Client: The target is a bacterial DUF4258 domain-containing protein, with this sequence: MAAETIDMRDDVTDKYGNLVYLTDERWDHIIEGHGILNGHRAEILSTVRSGKRRRSPYHPEIFFYKKTFRHLKGRLQKIEVVVAFHWQGDKSNNFIVTAYPA

The starting minibinder is: SRMELARRLLPLMKSKGVDLEIEVMIVESATKTKGRFDRGEISREEAVSIMRGKLAEVDISEELKRRLARIIEEAL

This is the structural model for those sequences.
């Protein structure tokens, strides 16, 4: 019987206490669409951890986190991360949808 | 209004099983572009061009792209 493949993820807690995760699958999609972010997984997680959060006025489950990284160059100095806030029963299920230079 | 535009776009994309990333990108881009148009920052022609460019970048059917473009253009 073949071993079941487990999708790897990184967890981060934002400053409001919400657990948010980034799967390897979502990471692959992010760098596929925004190659400039390759090598900057830590900055994506940092943006959720301590960035400024705003709620989408159009998607009630969507929040945007934005953070400035003065040590980076050019377009990488500002990163925005899109997070979906969902529920699975009584448990939260909050995940990074995408990220891009902002 | 930008809210009315979003209310027209979202059900269509959800009914076609569009990936959440694409849903968010289209709605945010469309509402931002309409805001710029409504404020007089860009012309209707410029707004249409921006949105057609954005739609060309996403992996959805050409039929769905046409329907979304029509909804967006009607809001301008």
């Amino acid at each position: 019987m073949a071993a079941e493949t487990i999708d790897m993820r990184d967890d981060v807690t934002d400053k409001y206490g919400n657990l948010v995760y980034l799967t390897d699958e979502r990471w692959d999609h992010i760098i596929e669409g925004h190659g400039i972010l390759n090598g900057h997984r830590a900055e994506i997680l940092s943006t959720v951890r301590s960035g400024k959060r705003r709620r989408s006025p159009y998607h009630p489950e969507i929040f945007f986190y934005k953070k400035t990284f003065r040590h980076l160059k050019g377009r990488l100095q500002k990163i925005e991360v899109v997070v979906a806030f969902h529920w699975q029963g009584d448990k939260s299920n909050n995940f990074i949808v995408t990220a891009y230079p902002a | 209004s930008r809210m009315e535009l979003a209310r027209r776009l979202l059900p269509l994309m959800k009914s076609k099983g569009v990936d959440l990333e694409i849903e968010v990108m289209i709605v945010e881009s469309a509402t931002k572009t309409k805001g710029r148009f409504d404020r007089g920052e860009i012309s209707r022609e410029e707004a249409v061009s921006i949105m057609r460019g954005k739609l060309a970048e996403v992996d959805i059917s050409e039929e769905l792209k046409r329907r979304l473009a029509r909804i967006i253009e009607e809001a301008l």

Consultant: All structures and outcomes here are computed predictions, and no binding has been measured.

Client: The first mutant is E21Y, in the binder's second helix. E21 forms a salt bridge with the target's R26, hydrogen-bonds to T98 and lies against V97 and T98. What does tyrosine do?

Consultant: It is predicted to bind worse, so the starting design remains the incumbent, the best so far. Y21 touches the target's H29 and T98, but the salt bridge, hydrogen bond and V97 contact are gone. The ring probably offers too little in exchange.

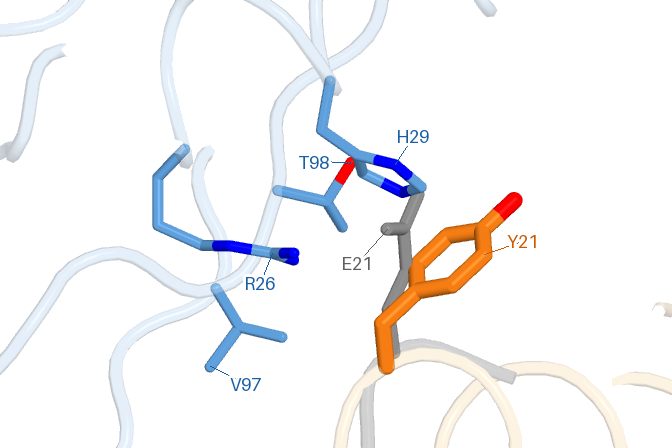
E21Y with target R26, H29, V97 and T98, showing the old side chain in gray, the new one in orange and target residues in blue. The close-ups each come from a single predicted structure, whose polar contacts are dashed; a bond that most other predictions lack is treated as absent in the text.

Client: Next door, the binder's L20 rests on the target's I62. How does L20I fare?

Consultant: The predicted effect is positive, and this mutant becomes the incumbent. I20 reaches the target's F95 and V97 as well as I62, so branching nearer the backbone seems to suit this hydrophobic patch. Elsewhere, binder R2 and E23 gain hydrogen bonds to target Y58 and H59 respectively, and binder D19 pairs with target R26. Binder V24 and V27 lose touch with H59.

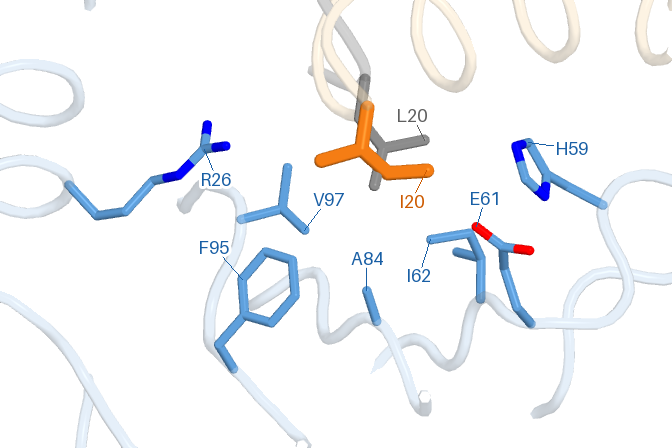
L20I among target residues including I62, F95 and V97.

Client: In the binder's first helix, R2 leans on the target's Y58 and hydrogen-bonds to it. What about R2L?

Consultant: That is expected to hurt. Leucine still touches Y58 but has no polar group to offer, and the missing hydrogen bond is the likely cost. R2 stays.

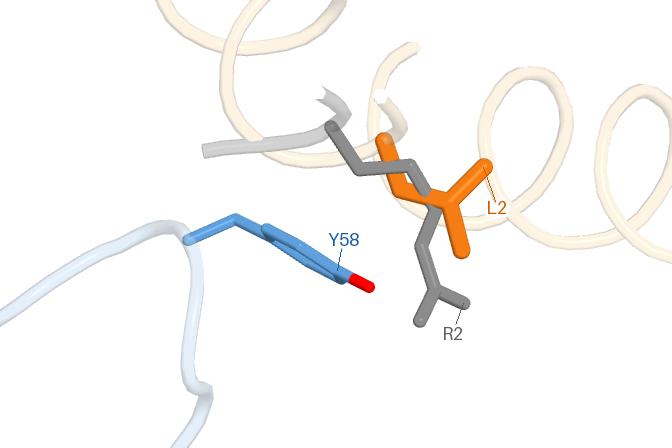
R2L beside target Y58.

Client: A6L+L10A changes the same helix, where A6 touches the target's Y58 and L10 touches its H59. What happens?

Consultant: The pair is predicted to bind far worse, and no reliable bound arrangement emerges. Leucine may crowd Y58, or alanine may leave a gap beside H59, but this mutant cannot separate those possibilities. Neither substitution is kept.

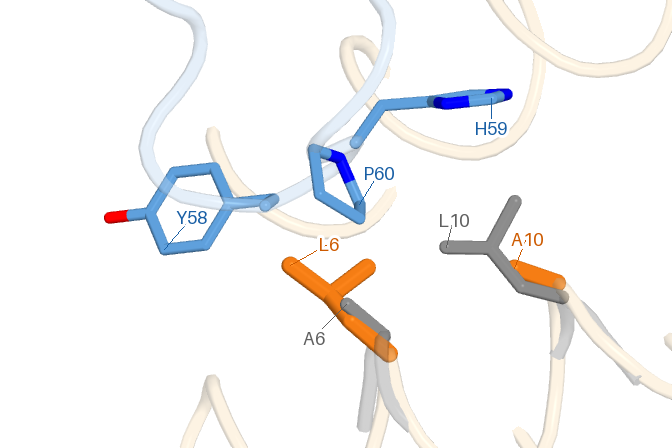
A6L+L10A overlaid on the incumbent's pose, with target Y58, H59 and P60.

Client: And A6Y alone, replacing the methyl group that meets the target's Y58?

Consultant: It is predicted to be strongly deleterious, again without a dependable placement on the target. Since only position 6 changes, I infer that there is too little room there for a large ring.

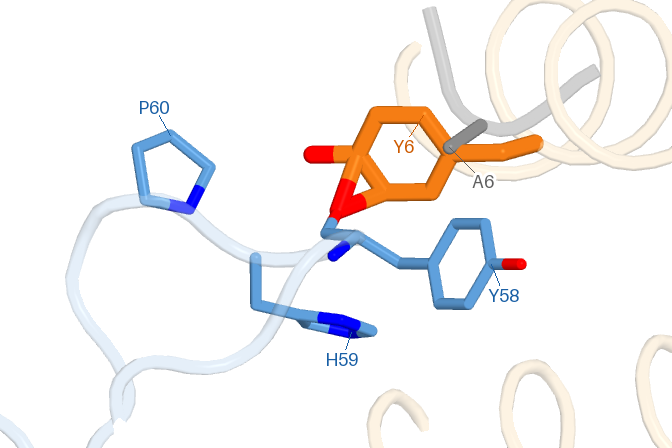
A6Y near target Y58, H59 and P60.

Client: The binder's D19, in a loop, and E21 both form salt bridges with the target's R26, and E21 also contacts V97 and T98. What comes of D19S+E21K?

Consultant: The predicted effect is strongly negative, and the binder's position becomes uncertain. Removing both acids and putting a positive charge near an arginine is a plausible cause, though each substitution's share is unknown. The incumbent keeps both acids.

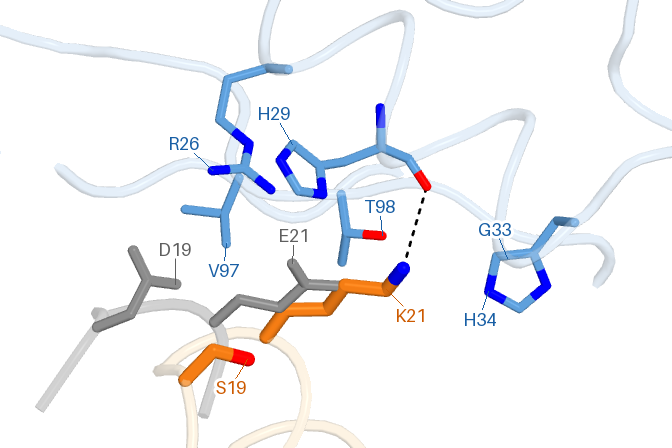
D19S+E21K with target residues including R26, V97 and T98.

Client: K14, in the binder's first helix, has a salt bridge to the target's E61. How does K14R compare?

Consultant: It is expected to hurt a great deal and is dropped. The salt bridge survives, and binder V24 and V27 regain contact with target H59. However, binder R2 and E23 lose their hydrogen bonds, and I20 leaves target F95. The broader tip of arginine may shift how the binder sits, so preserving charge does not guarantee preserving the fit.

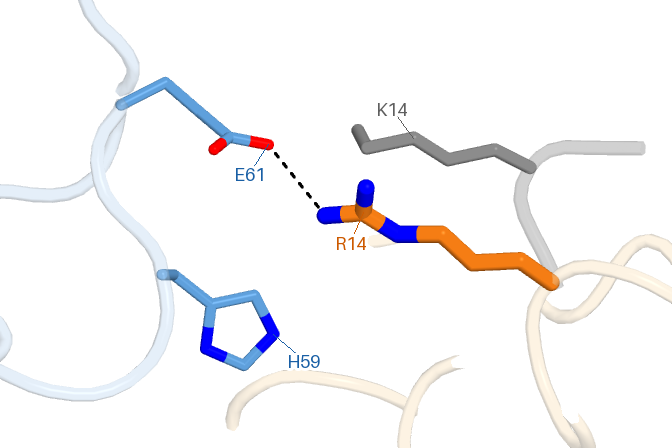
K14R beside target H59 and E61.

Client: Back to the binder's E21, paired with the target's R26 and lying against V97 and T98. What does E21M give?

Consultant: A mutant predicted to bind much worse, with no trustworthy model of the complex. Methionine is flexible and of similar length, but uncharged. Taken with the tyrosine and lysine mutants, this suggests that the position prefers an acid, so E21 stays.

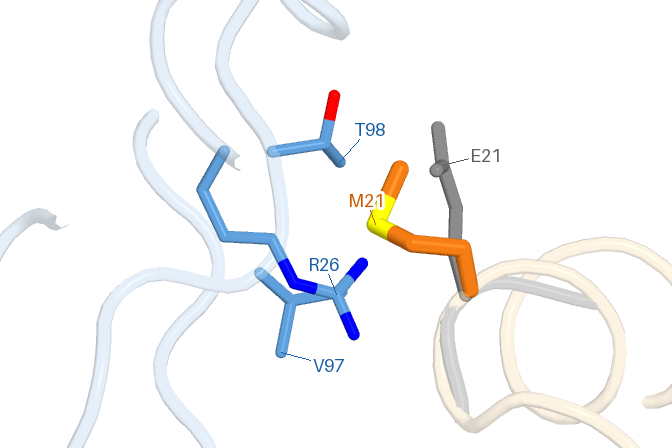
E21M overlaid on the incumbent's pose, with target R26, V97 and T98.

Client: Now M3K+M25R. M3, in the binder's first helix, touches the target's Y58, while M25, in the second, has no consistent contact with the target. What is the result?

Consultant: Together they are predicted to be beneficial, and both enter the incumbent. K3 still lies against Y58, as lysine's hydrocarbon stem allows, and R25 has no lasting target contact either. The contacts do not explain the gain, and neither substitution can be credited alone. Binder E21 even loses its salt bridge to target R26, so that bridge is unlikely to be the whole reason glutamate is preferred.

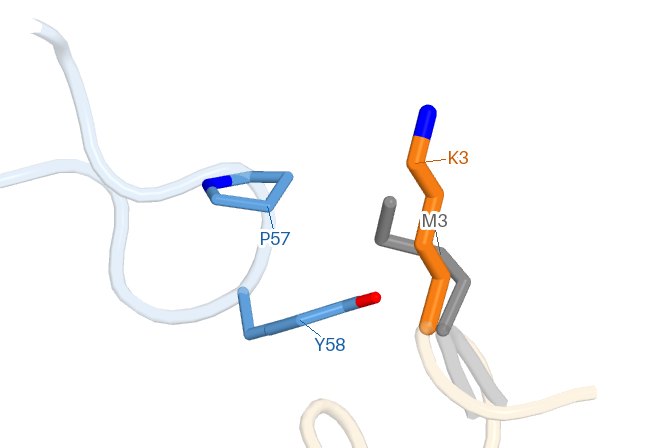
The M3K substitution of M3K+M25R, with target P57 and Y58.

Client: The binder's I20 now touches the target's E61, I62, F95 and V97. What about I20P?

Consultant: The predicted effect is negative, and isoleucine stays. Proline keeps F95 and V97 but loses E61 and I62, while binder V27 picks up target H59. The compact ring probably covers less of the patch than isoleucine does, and it may also constrain the helix backbone.

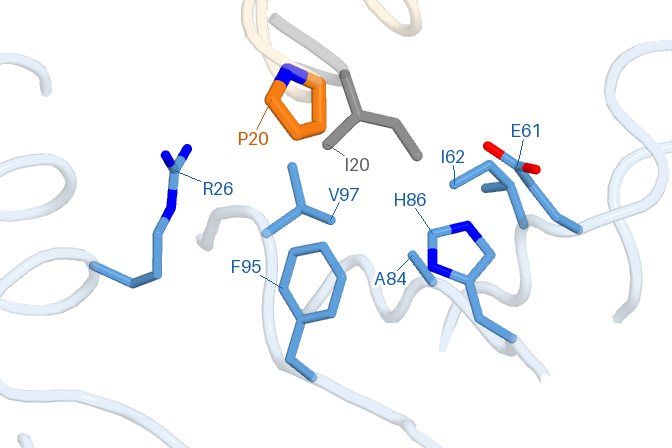
I20P among target residues including E61, I62, F95 and V97.

Client: Farther along that helix, V27 rests against the target's Y58. How does V27I do?

Consultant: It is predicted to be about neutral, so the incumbent stands. I27 also touches Y58, while binder I20 loses its contact with target E61 and binder E28 its hydrogen bond to target S56. The extra carbon seems to be tolerated without adding anything useful.

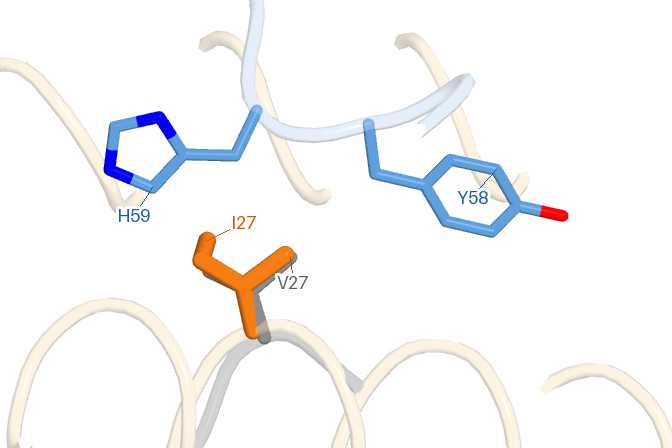
V27I beside target Y58 and H59.

Client: E23, also in the binder's second helix, hydrogen-bonds to the target's H59 and sits near the like charge of its E61. What does E23K do?

Consultant: It is predicted to bind far worse, with no convincing docked structure, and is discarded. Lysine might look like a partner for E61, but it cannot accept a hydrogen bond from H59. That bond may matter more than the repulsion between the acids. Lysine could also compete with binder K14, which already pairs with E61.

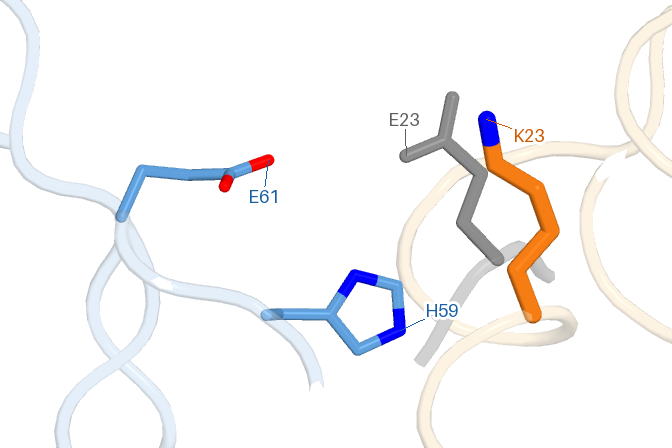
E23K beside target H59 and E61.

Client: What about A6I, at the binder's alanine that touches the target's Y58?

Consultant: That is expected to hurt badly, so alanine remains. I6 still contacts Y58, but binder V27 trades Y58 for target H59, and binder E28 loses its hydrogen bond to target S56. Binder E21 regains its bridge to target R26, evidently without compensating. Every larger residue tried at position 6 fares poorly, which points to a tight space where bulk disturbs the fit.

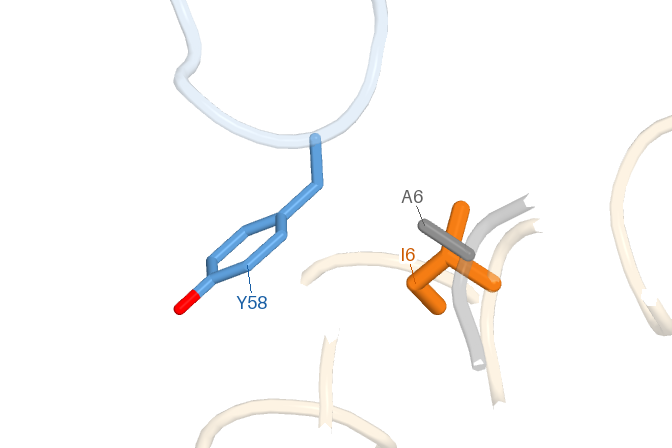
A6I against target Y58.

Client: E28, in the binder's second helix, hydrogen-bonds to the target's S56 and lies on its F64. How does E28M fare?

Consultant: It is predicted to bind better and takes over as incumbent. M28 keeps the F64 contact without the hydrogen bond. A flexible, nonpolar chain probably suits that aromatic surface better than a carboxylate, which is costly to shield from water. The gain comes even though binder E21 loses contact with target T98, and binder V27 with target Y58.

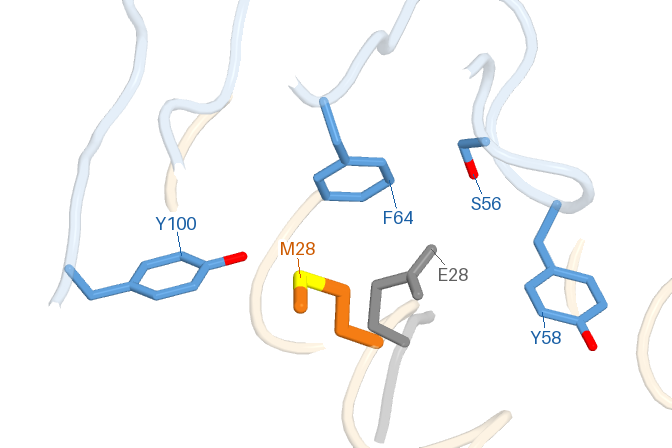
E28M with target S56, Y58, F64 and Y100.

Client: The binder's V27 now only grazes the target's Y58 and H59. What happens with V27T?

Consultant: The predicted effect is large and negative, and valine stays. T27 actually contacts both residues, and binder E21, V24 and M28 gain contacts with target T98, H59 and Y58 respectively. But binder R2 loses its hydrogen bond to Y58, and V24 leaves target V82. Since isoleucine is tolerated in an earlier incumbent, the trouble may be threonine's hydroxyl in a spot that prefers hydrocarbon. Extra contacts need not mean a better design.

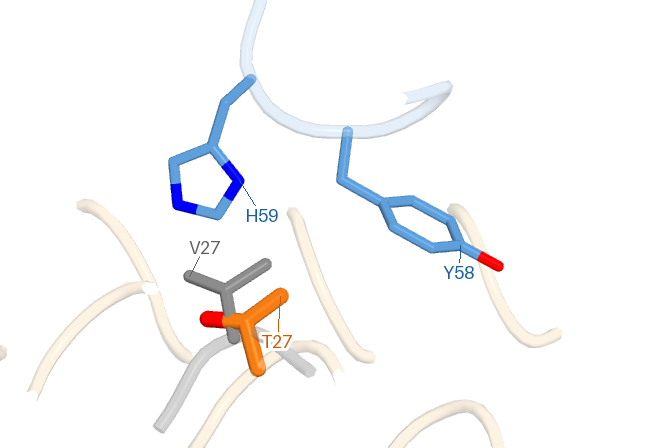
V27T beside target Y58 and H59.

Client: And M28F, where the binder's methionine lies on the target's F64?

Consultant: Phenylalanine is predicted to be deleterious. F28 holds no stable contact with the target, so the F64 interaction is lost. A rigid ring presumably cannot settle where methionine's flexible chain does, and being hydrophobic is not enough.

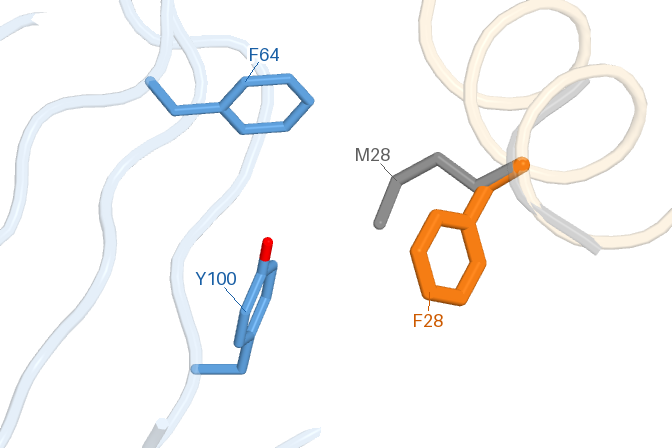
M28F near target F64 and Y100.

Client: Which design comes out best overall?

Consultant: The incumbent carrying M3K+L20I+M25R+E28M. It is predicted to bind far better than the starting design, with a confidently modelled interface. Its sequence is: SRKELARRLLPLMKSKGVDIEIEVRIVMSATKTKGRFDRGEISREEAVSIMRGKLAEVDISEELKRRLARIIEEAL

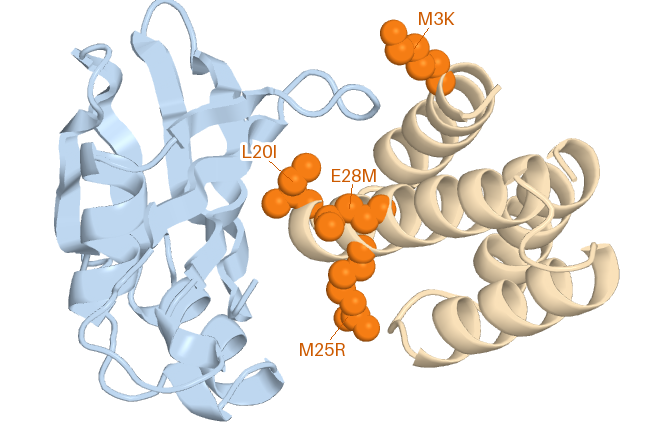
The whole final complex, with the target in pale blue, the binder in pale orange and side chains that differ from the start as orange spheres.

Client: What does this target want from a binder?

Consultant: The predictions favor well-fitted nonpolar side chains on the target's strands. That means isoleucine at binder position 20 against I62, F95 and V97, and methionine at 28 against F64. Between them, binder V24 meets I62 and V82, though no substitution tests it.

At the target's loop, binder R2, K3, A6 and T31 surround Y58, and L10 meets H59. The predictions favor a hydrogen-bonding arginine at 2, a small residue at 6, and valine or isoleucine at 27. They also favor keeping binder K14 for target E61, E23 for target H59, and an acid at 21 by target V97. Binder D19 pairs with target R26, but is never changed alone, and K3 and R25 are supported only as a pair.

On the binder, the predictions argue against bulk at 6, arginine at 14, proline at 20, losing the acid at 21 or 23, threonine at 27 and phenylalanine at 28.